# Substitutions in a minibinder against the ARID domain of high mobility group B protein 9

The target is the ARID domain of high mobility group B protein 9 from Arabidopsis thaliana.

Target sequence: VKDSSVFWDTLRRFHSIMSTKFMIPVIGGKELDLHVLYVEVTRRGGYEKVVVEKKWREVGGVFRFSATTTSASFVLRKHYLNLLFHYEQVHL

Starting binder sequence: NNPEEEAFFASASPFMRLMLRRMRRIFKASGGSKEVRAQLKDYLSEFMPDAEVEKAMAWVEAGQ

Predicted complex (target, then binder):
Amino acid sequence: VKDSSVFWDTLRRFHSIMSTKFMIPVIGGKELDLHVLYVEVTRRGGYEKVVVEKKWREVGGVFRFSATTTSASFVLRKHYLNLLFHYEQVHL
Amino acid sequence: NNPEEEAFFASASPFMRLMLRRMRRIFKASGGSKEVRAQLKDYLSEFMPDAEVEKAMAWVEAGQ
């Protein structure tokens, strides 16, 4: 979903419907922009395609993490799986 | 249950079926609240064509 307000509203409502905890992750002292993460993954064909084509580093590069933020791609993949994967499967 | 509604449900992805089951439970717990029905329908309308929304809501309500 390209519209930011629609994304955030539907994501919050999705997690409420599913009775799952929804907390915005913090990486390197900054809140993770889940909308940017979702757009960058879905424009590449979704979670599974990003995994198969080994593009998690490419996705992570959009976020300009500091050099002291270790394992950013792994952390992003984990947060996507926890917060966005099921949303992606229902929405797409 | 209506065969068309069950066919719709069976053709849905596993994650869509899970969400629809949660919606049925929510609607039943509300006692069939018109406000809850409208909220669930509004949410589905963000993801589906209107014809699919109507089928999904019919399935959700059939568990009443």

Every structure described here, and every gain, loss or lack of change, is estimated by computation rather than measured.

## Tyrosine in place of Phe15, lysine in place of Leu18

What happens with tyrosine in place of Phe15 and lysine in place of Leu18, both in the binder's second helix?

The mutant is a far better predicted binder than the starting design and becomes the current lead. Tyr15 lies against the target's Phe85, His86 and Gln89, as phenylalanine does, and Lys18 keeps leucine's contact with target Met18. Both add a polar tip while retaining a nonpolar surface, which may suit partly exposed positions. The unchanged contacts do not explain the gain, however, and neither substitution can be credited alone.

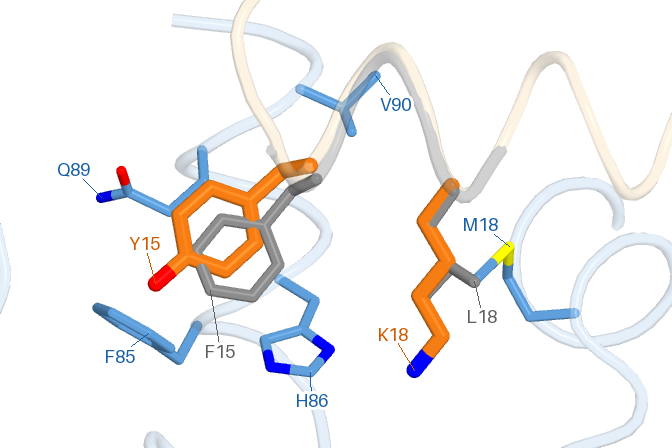
Tyrosine in place of Phe15 and lysine in place of Leu18, with old side chains gray, new ones orange, and target Met18, Phe85, His86, Gln89 and Val90 blue. These views use one predicted model apiece and draw its polar contacts as dashes; the discussion ignores those that don't recur across predictions.

## Lysine in place of Arg22

Does lysine in place of Arg22, further along the same helix, make a difference?

Predicted binding is about the same, so the current lead keeps arginine. Arg22 rests on the target's Ile17 and Met18 and hydrogen-bonds to Ser19 and the Ile17 backbone. Lysine keeps the packing and positive charge without those bonds. New contacts elsewhere may compensate, including those of binder Tyr15 and Lys18 with target His86.

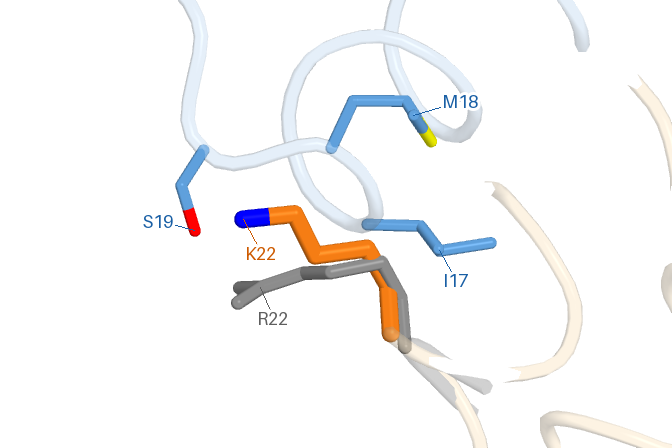
Lysine in place of Arg22, with target Ile17, Met18 and Ser19.

## Tryptophan in place of Tyr15 and Lys18

How does the binder fare with tryptophan in place of both Tyr15 and Lys18?

It is a much poorer predicted binder. In the current lead, these positions meet the target's Phe85, His86, Gln89 and Met18, but the mutant cannot be placed reliably on the target. Two bulky rings a helical turn apart may crowd the interface, though either alone could be responsible.

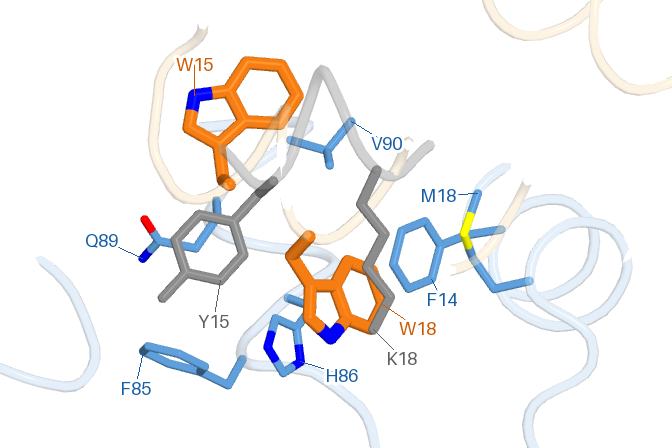
Tryptophan in place of Tyr15 and Lys18, with target Phe14, Met18, Phe85, His86, Gln89 and Val90.

## Tyrosine in place of Arg22

What follows from putting tyrosine in place of the binder's Arg22?

A far poorer predicted binder results. Arginine's contacts with target Ile17, Met18 and Ser19 give way to an uncertain arrangement. Since lysine is tolerated here, the site probably prefers a flexible, positively charged chain to a rigid, neutral ring.

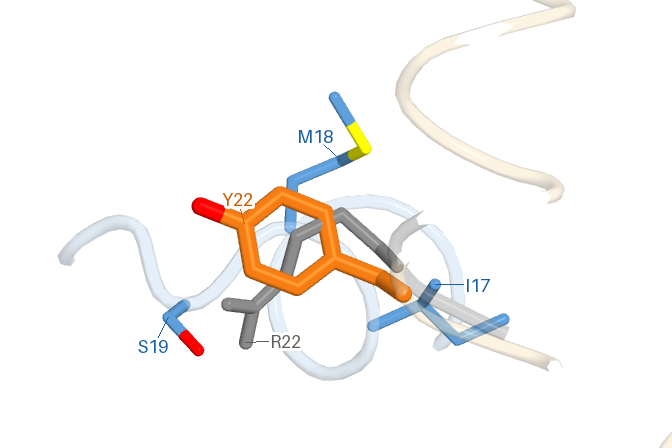
Tyrosine in place of Arg22, with target Ile17, Met18 and Ser19.

## Phenylalanine in place of Met19

What does phenylalanine in place of Met19, in the binder's second helix, do?

This mutant is a better predicted binder and takes over as the current lead. Methionine touches the target's Phe14, Met18 and Val90, and phenylalanine keeps these while also reaching Ile17. Its broad ring plausibly fills this hydrophobic patch more completely. Nearby, binder Met16 gains contact with target Val90, while Lys18 and the Tyr15 backbone engage target His86.

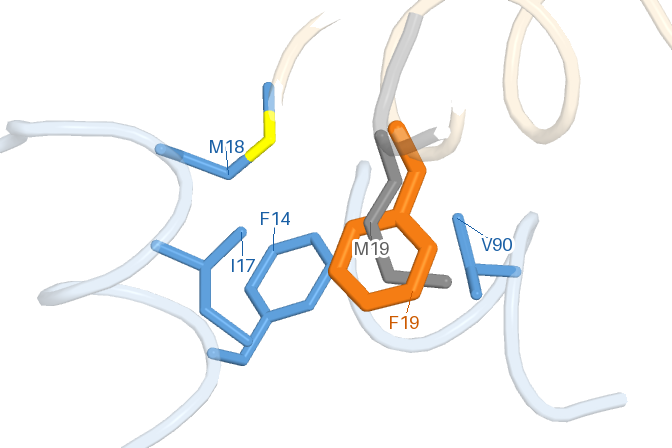
Phenylalanine in place of Met19, with target Phe14, Ile17, Met18 and Val90.

## Lysine in place of Arg22, aspartate in place of Gln39

How does lysine in place of Arg22 combine with aspartate in place of Gln39, in the binder's third helix?

Together they make a much poorer predicted binder, which also sits differently on the target. Position 22 leaves the target's Ile17 and Met18 for Phe85 and Gln89. Position 39 trades its backbone hydrogen bond to target Arg13 for a salt bridge with target Arg77. Lysine's neutral effect in an earlier lead casts suspicion on aspartate, but that substitution is not tested alone.

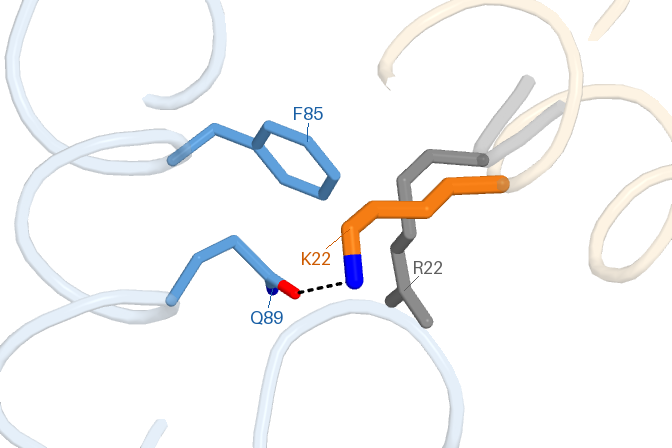
Lysine in place of Arg22, with the earlier binder overlaid on the mutant and target Phe85 and Gln89 drawn.

## Glutamine in place of Phe19

What is the effect of glutamine in place of the binder's Phe19?

The mutant is a far poorer predicted binder, with no dependable position on the target. Phe19 covers the target's Phe14, Ile17, Met18 and Val90. Glutamine is close in size to the methionine that also fits here, so the likely problem is its polar amide, which is costly to bury among nonpolar groups.

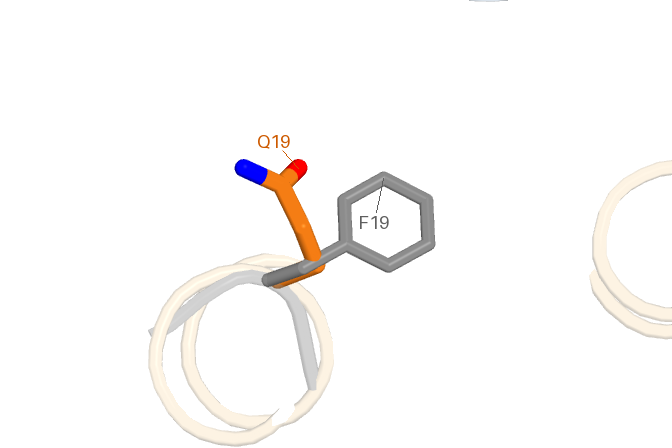
Glutamine in place of Phe19, with the earlier binder overlaid on the mutant.

## Glutamate in place of Tyr15

How does the binder respond to glutamate in place of Tyr15?

It becomes a much poorer predicted binder. Tyrosine lies along target Phe85, His86 and Gln89, whereas the mutant's placement is too uncertain to assign contacts. Exchanging a flat ring for a charged carboxylate probably removes a useful packing surface.

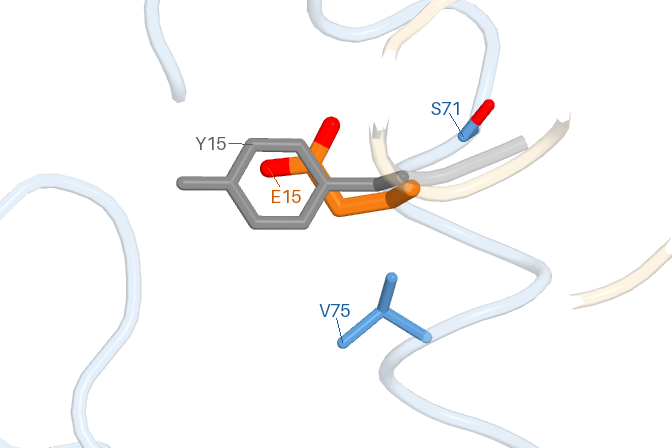
Glutamate in place of Tyr15, with the earlier binder overlaid on the mutant and target Ser71 and Val75 drawn.

## Aspartate in place of Ile26

What comes of aspartate in place of Ile26, in the binder's second helix?

The result is a far poorer predicted binder. Isoleucine sits against target Ile17, which aspartate only grazes. Binder Met23 and Tyr43 lose their contacts with Ile17 too, suggesting that a short, charged side chain disturbs the whole hydrophobic cluster around it.

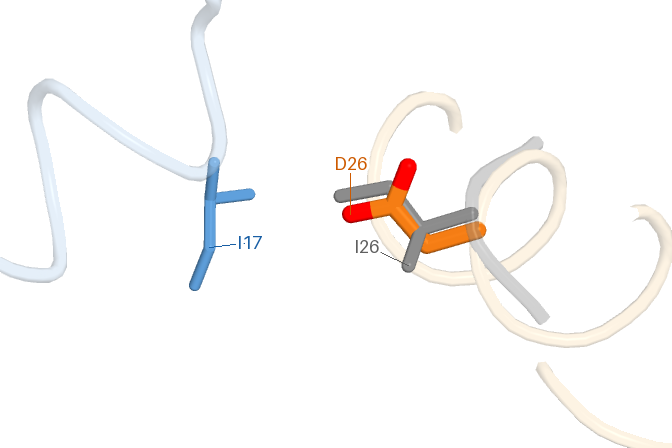
Aspartate in place of Ile26, with target Ile17.

## Alanine in place of Tyr15, histidine in place of Phe47

What if the binder has alanine in place of Tyr15 and, in its third helix, histidine in place of Phe47?

This pair yields a much poorer predicted binder. Ala15 touches target Gln89 and Val90 but lacks tyrosine's reach to Phe85 and His86. His47 keeps phenylalanine's contact with target His91 and loses Val90. Other contacts rearrange, and even a new salt bridge from binder Glu46 to target Arg13 does not make up the difference. Reduced nonpolar packing is a plausible cause, though each substitution's share is unknown.

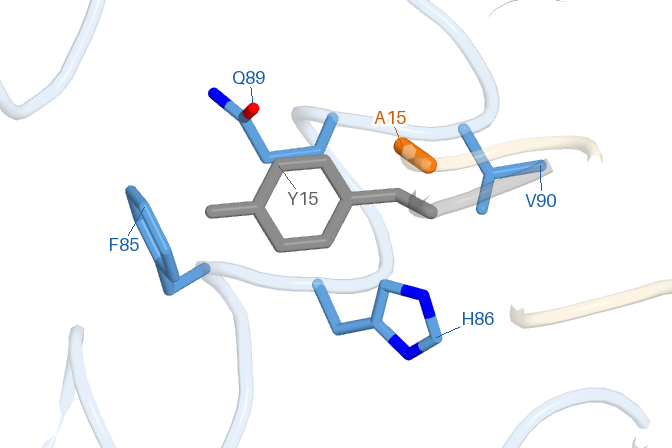
Alanine in place of Tyr15, with target Phe85, His86, Gln89 and Val90.

## Leucine in place of Arg22

How does a binder with leucine in place of Arg22 compare with the current lead?

It is a far poorer predicted binder, and no trustworthy complex emerges. In the current lead, arginine touches target Met18 and hydrogen-bonds to the backbone of target Ile17. Leucine offers nonpolar surface but lacks the reach and charge shared by arginine and lysine, which seem to matter here.

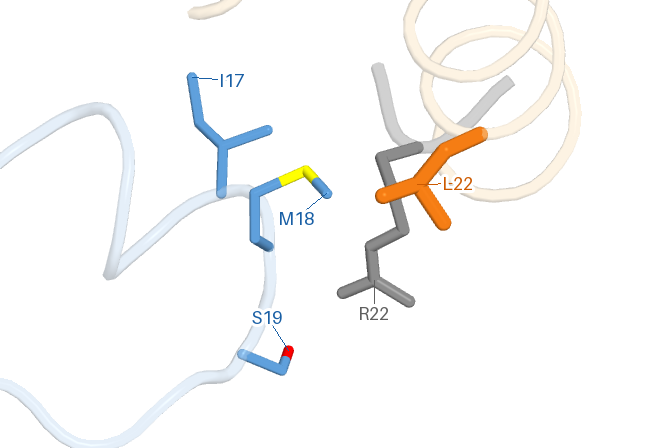
Leucine in place of Arg22, with target Ile17, Met18 and Ser19.

## Histidine in place of Glu46

What happens with histidine in place of Glu46, in the binder's third helix?

Histidine makes a better predicted binder, and this mutant becomes the current lead. Glutamate touches target Thr10, while histidine spans both Thr10 and Val6. The neighboring binder residue Phe47 gains target Thr10 and Tyr87, although binder Tyr15 and Tyr43 give up hydrogen bonds and Lys18 leaves target His86. A mostly neutral ring may suit the small, uncharged Val6 and Thr10 better than a carboxylate does.

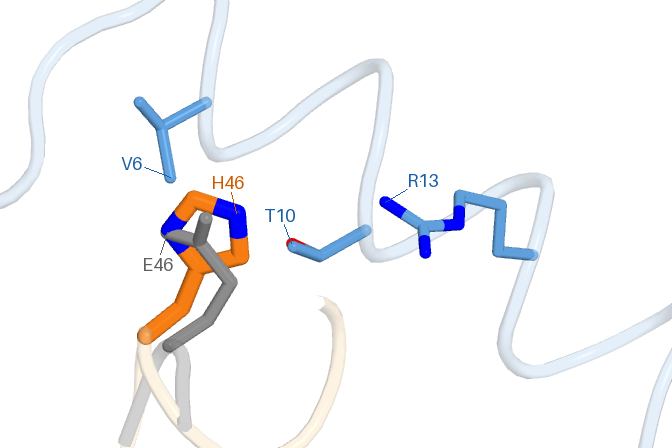
Histidine in place of Glu46, with target Val6, Thr10 and Arg13.

## Asparagine in place of Tyr15, histidine in place of Phe47

Where do asparagine in place of Tyr15 and histidine in place of Phe47 leave the binder?

They leave it a much poorer predicted binder, with no clear docking position. In the current lead, Tyr15 meets target Phe85, His86 and Gln89, and Phe47 meets target Thr10, Tyr87 and His91. Smaller, more polar side chains may cover these patches less well, but their effects cannot be separated.

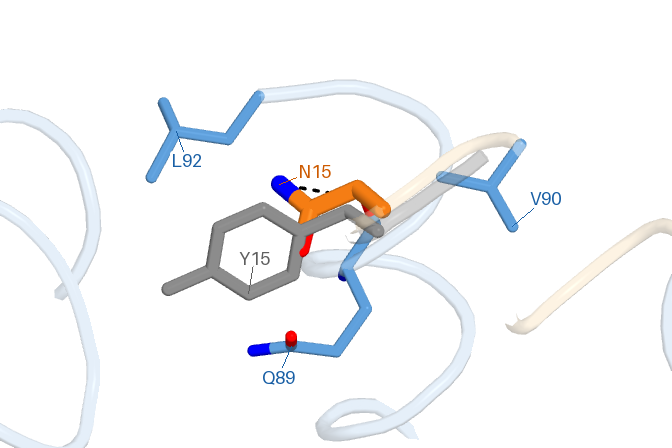
Asparagine in place of Tyr15, with the earlier binder overlaid on the mutant and target Gln89, Val90 and Leu92 drawn.

## Histidine in place of Tyr15, tryptophan in place of Gln39

What do histidine in place of Tyr15 and tryptophan in place of Gln39 do to the binder?

The mutant is a far poorer predicted binder. Its placement is unreliable, leaving unknown the fate of position 15's packing around target Phe85 and position 39's backbone bond to target Arg13. Histidine may offer too little surface, tryptophan too much bulk, or both.

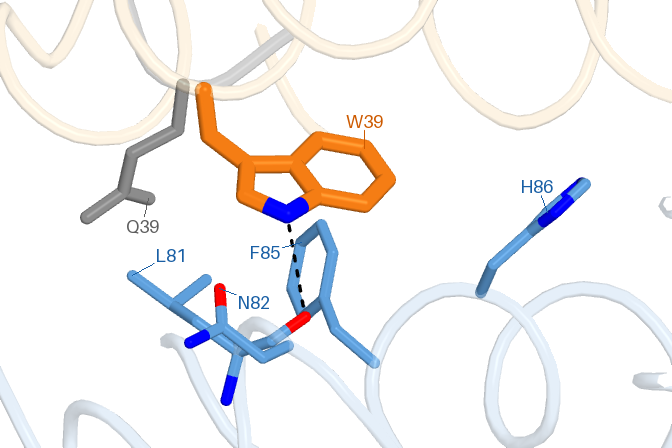
Tryptophan in place of Gln39, with the earlier binder overlaid on the mutant and target Leu81, Asn82, Phe85 and His86 drawn.

## What this target wants from a binder

The best design carries tyrosine in place of Phe15, lysine in place of Leu18, phenylalanine in place of Met19 and histidine in place of Glu46. It is a far better predicted binder than the starting design, and its interface is modelled with confidence.

Final binder sequence: NNPEEEAFFASASPYMRKFLRRMRRIFKASGGSKEVRAQLKDYLSHFMPDAEVEKAMAWVEAGQ

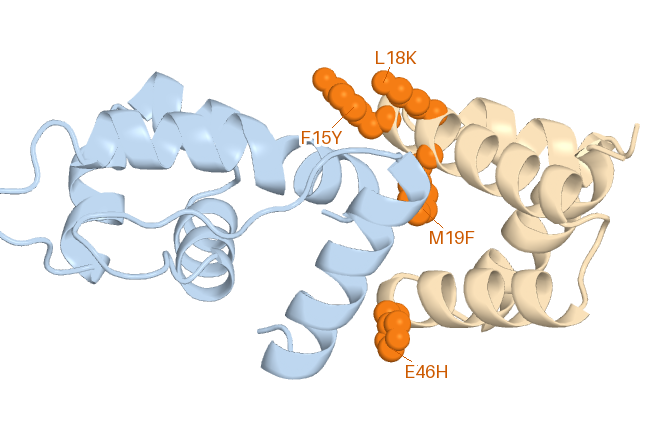
The whole final complex, with the target pale blue, the binder pale orange and side chains that differ from the start as orange spheres.

The predictions favor a hydrophobic center, with binder Phe19 over the target's Phe14, Ile17, Met18 and Val90, supported by binder Met16, Met23 and Ile26. Around it, they favor tyrosine at position 15 paired with lysine at 18, and a long, positive side chain at 22.

On the binder's third helix, the favored design sets His46 against target Val6 and Thr10, and the rings of Tyr43 and Phe47 against target Thr10 and His91. Binder Asp42 and the Gln39 backbone hold target Arg13, although no mutant isolates the value of those bonds.

The predictions argue against a polar amide at position 19, negative charge at 15 or 26, and leucine or tyrosine at 22. Tryptophans at both 15 and 18 also fare badly, as does every pair of substitutions that replaces Gln39 or Phe47, though these results cannot be pinned on a single position.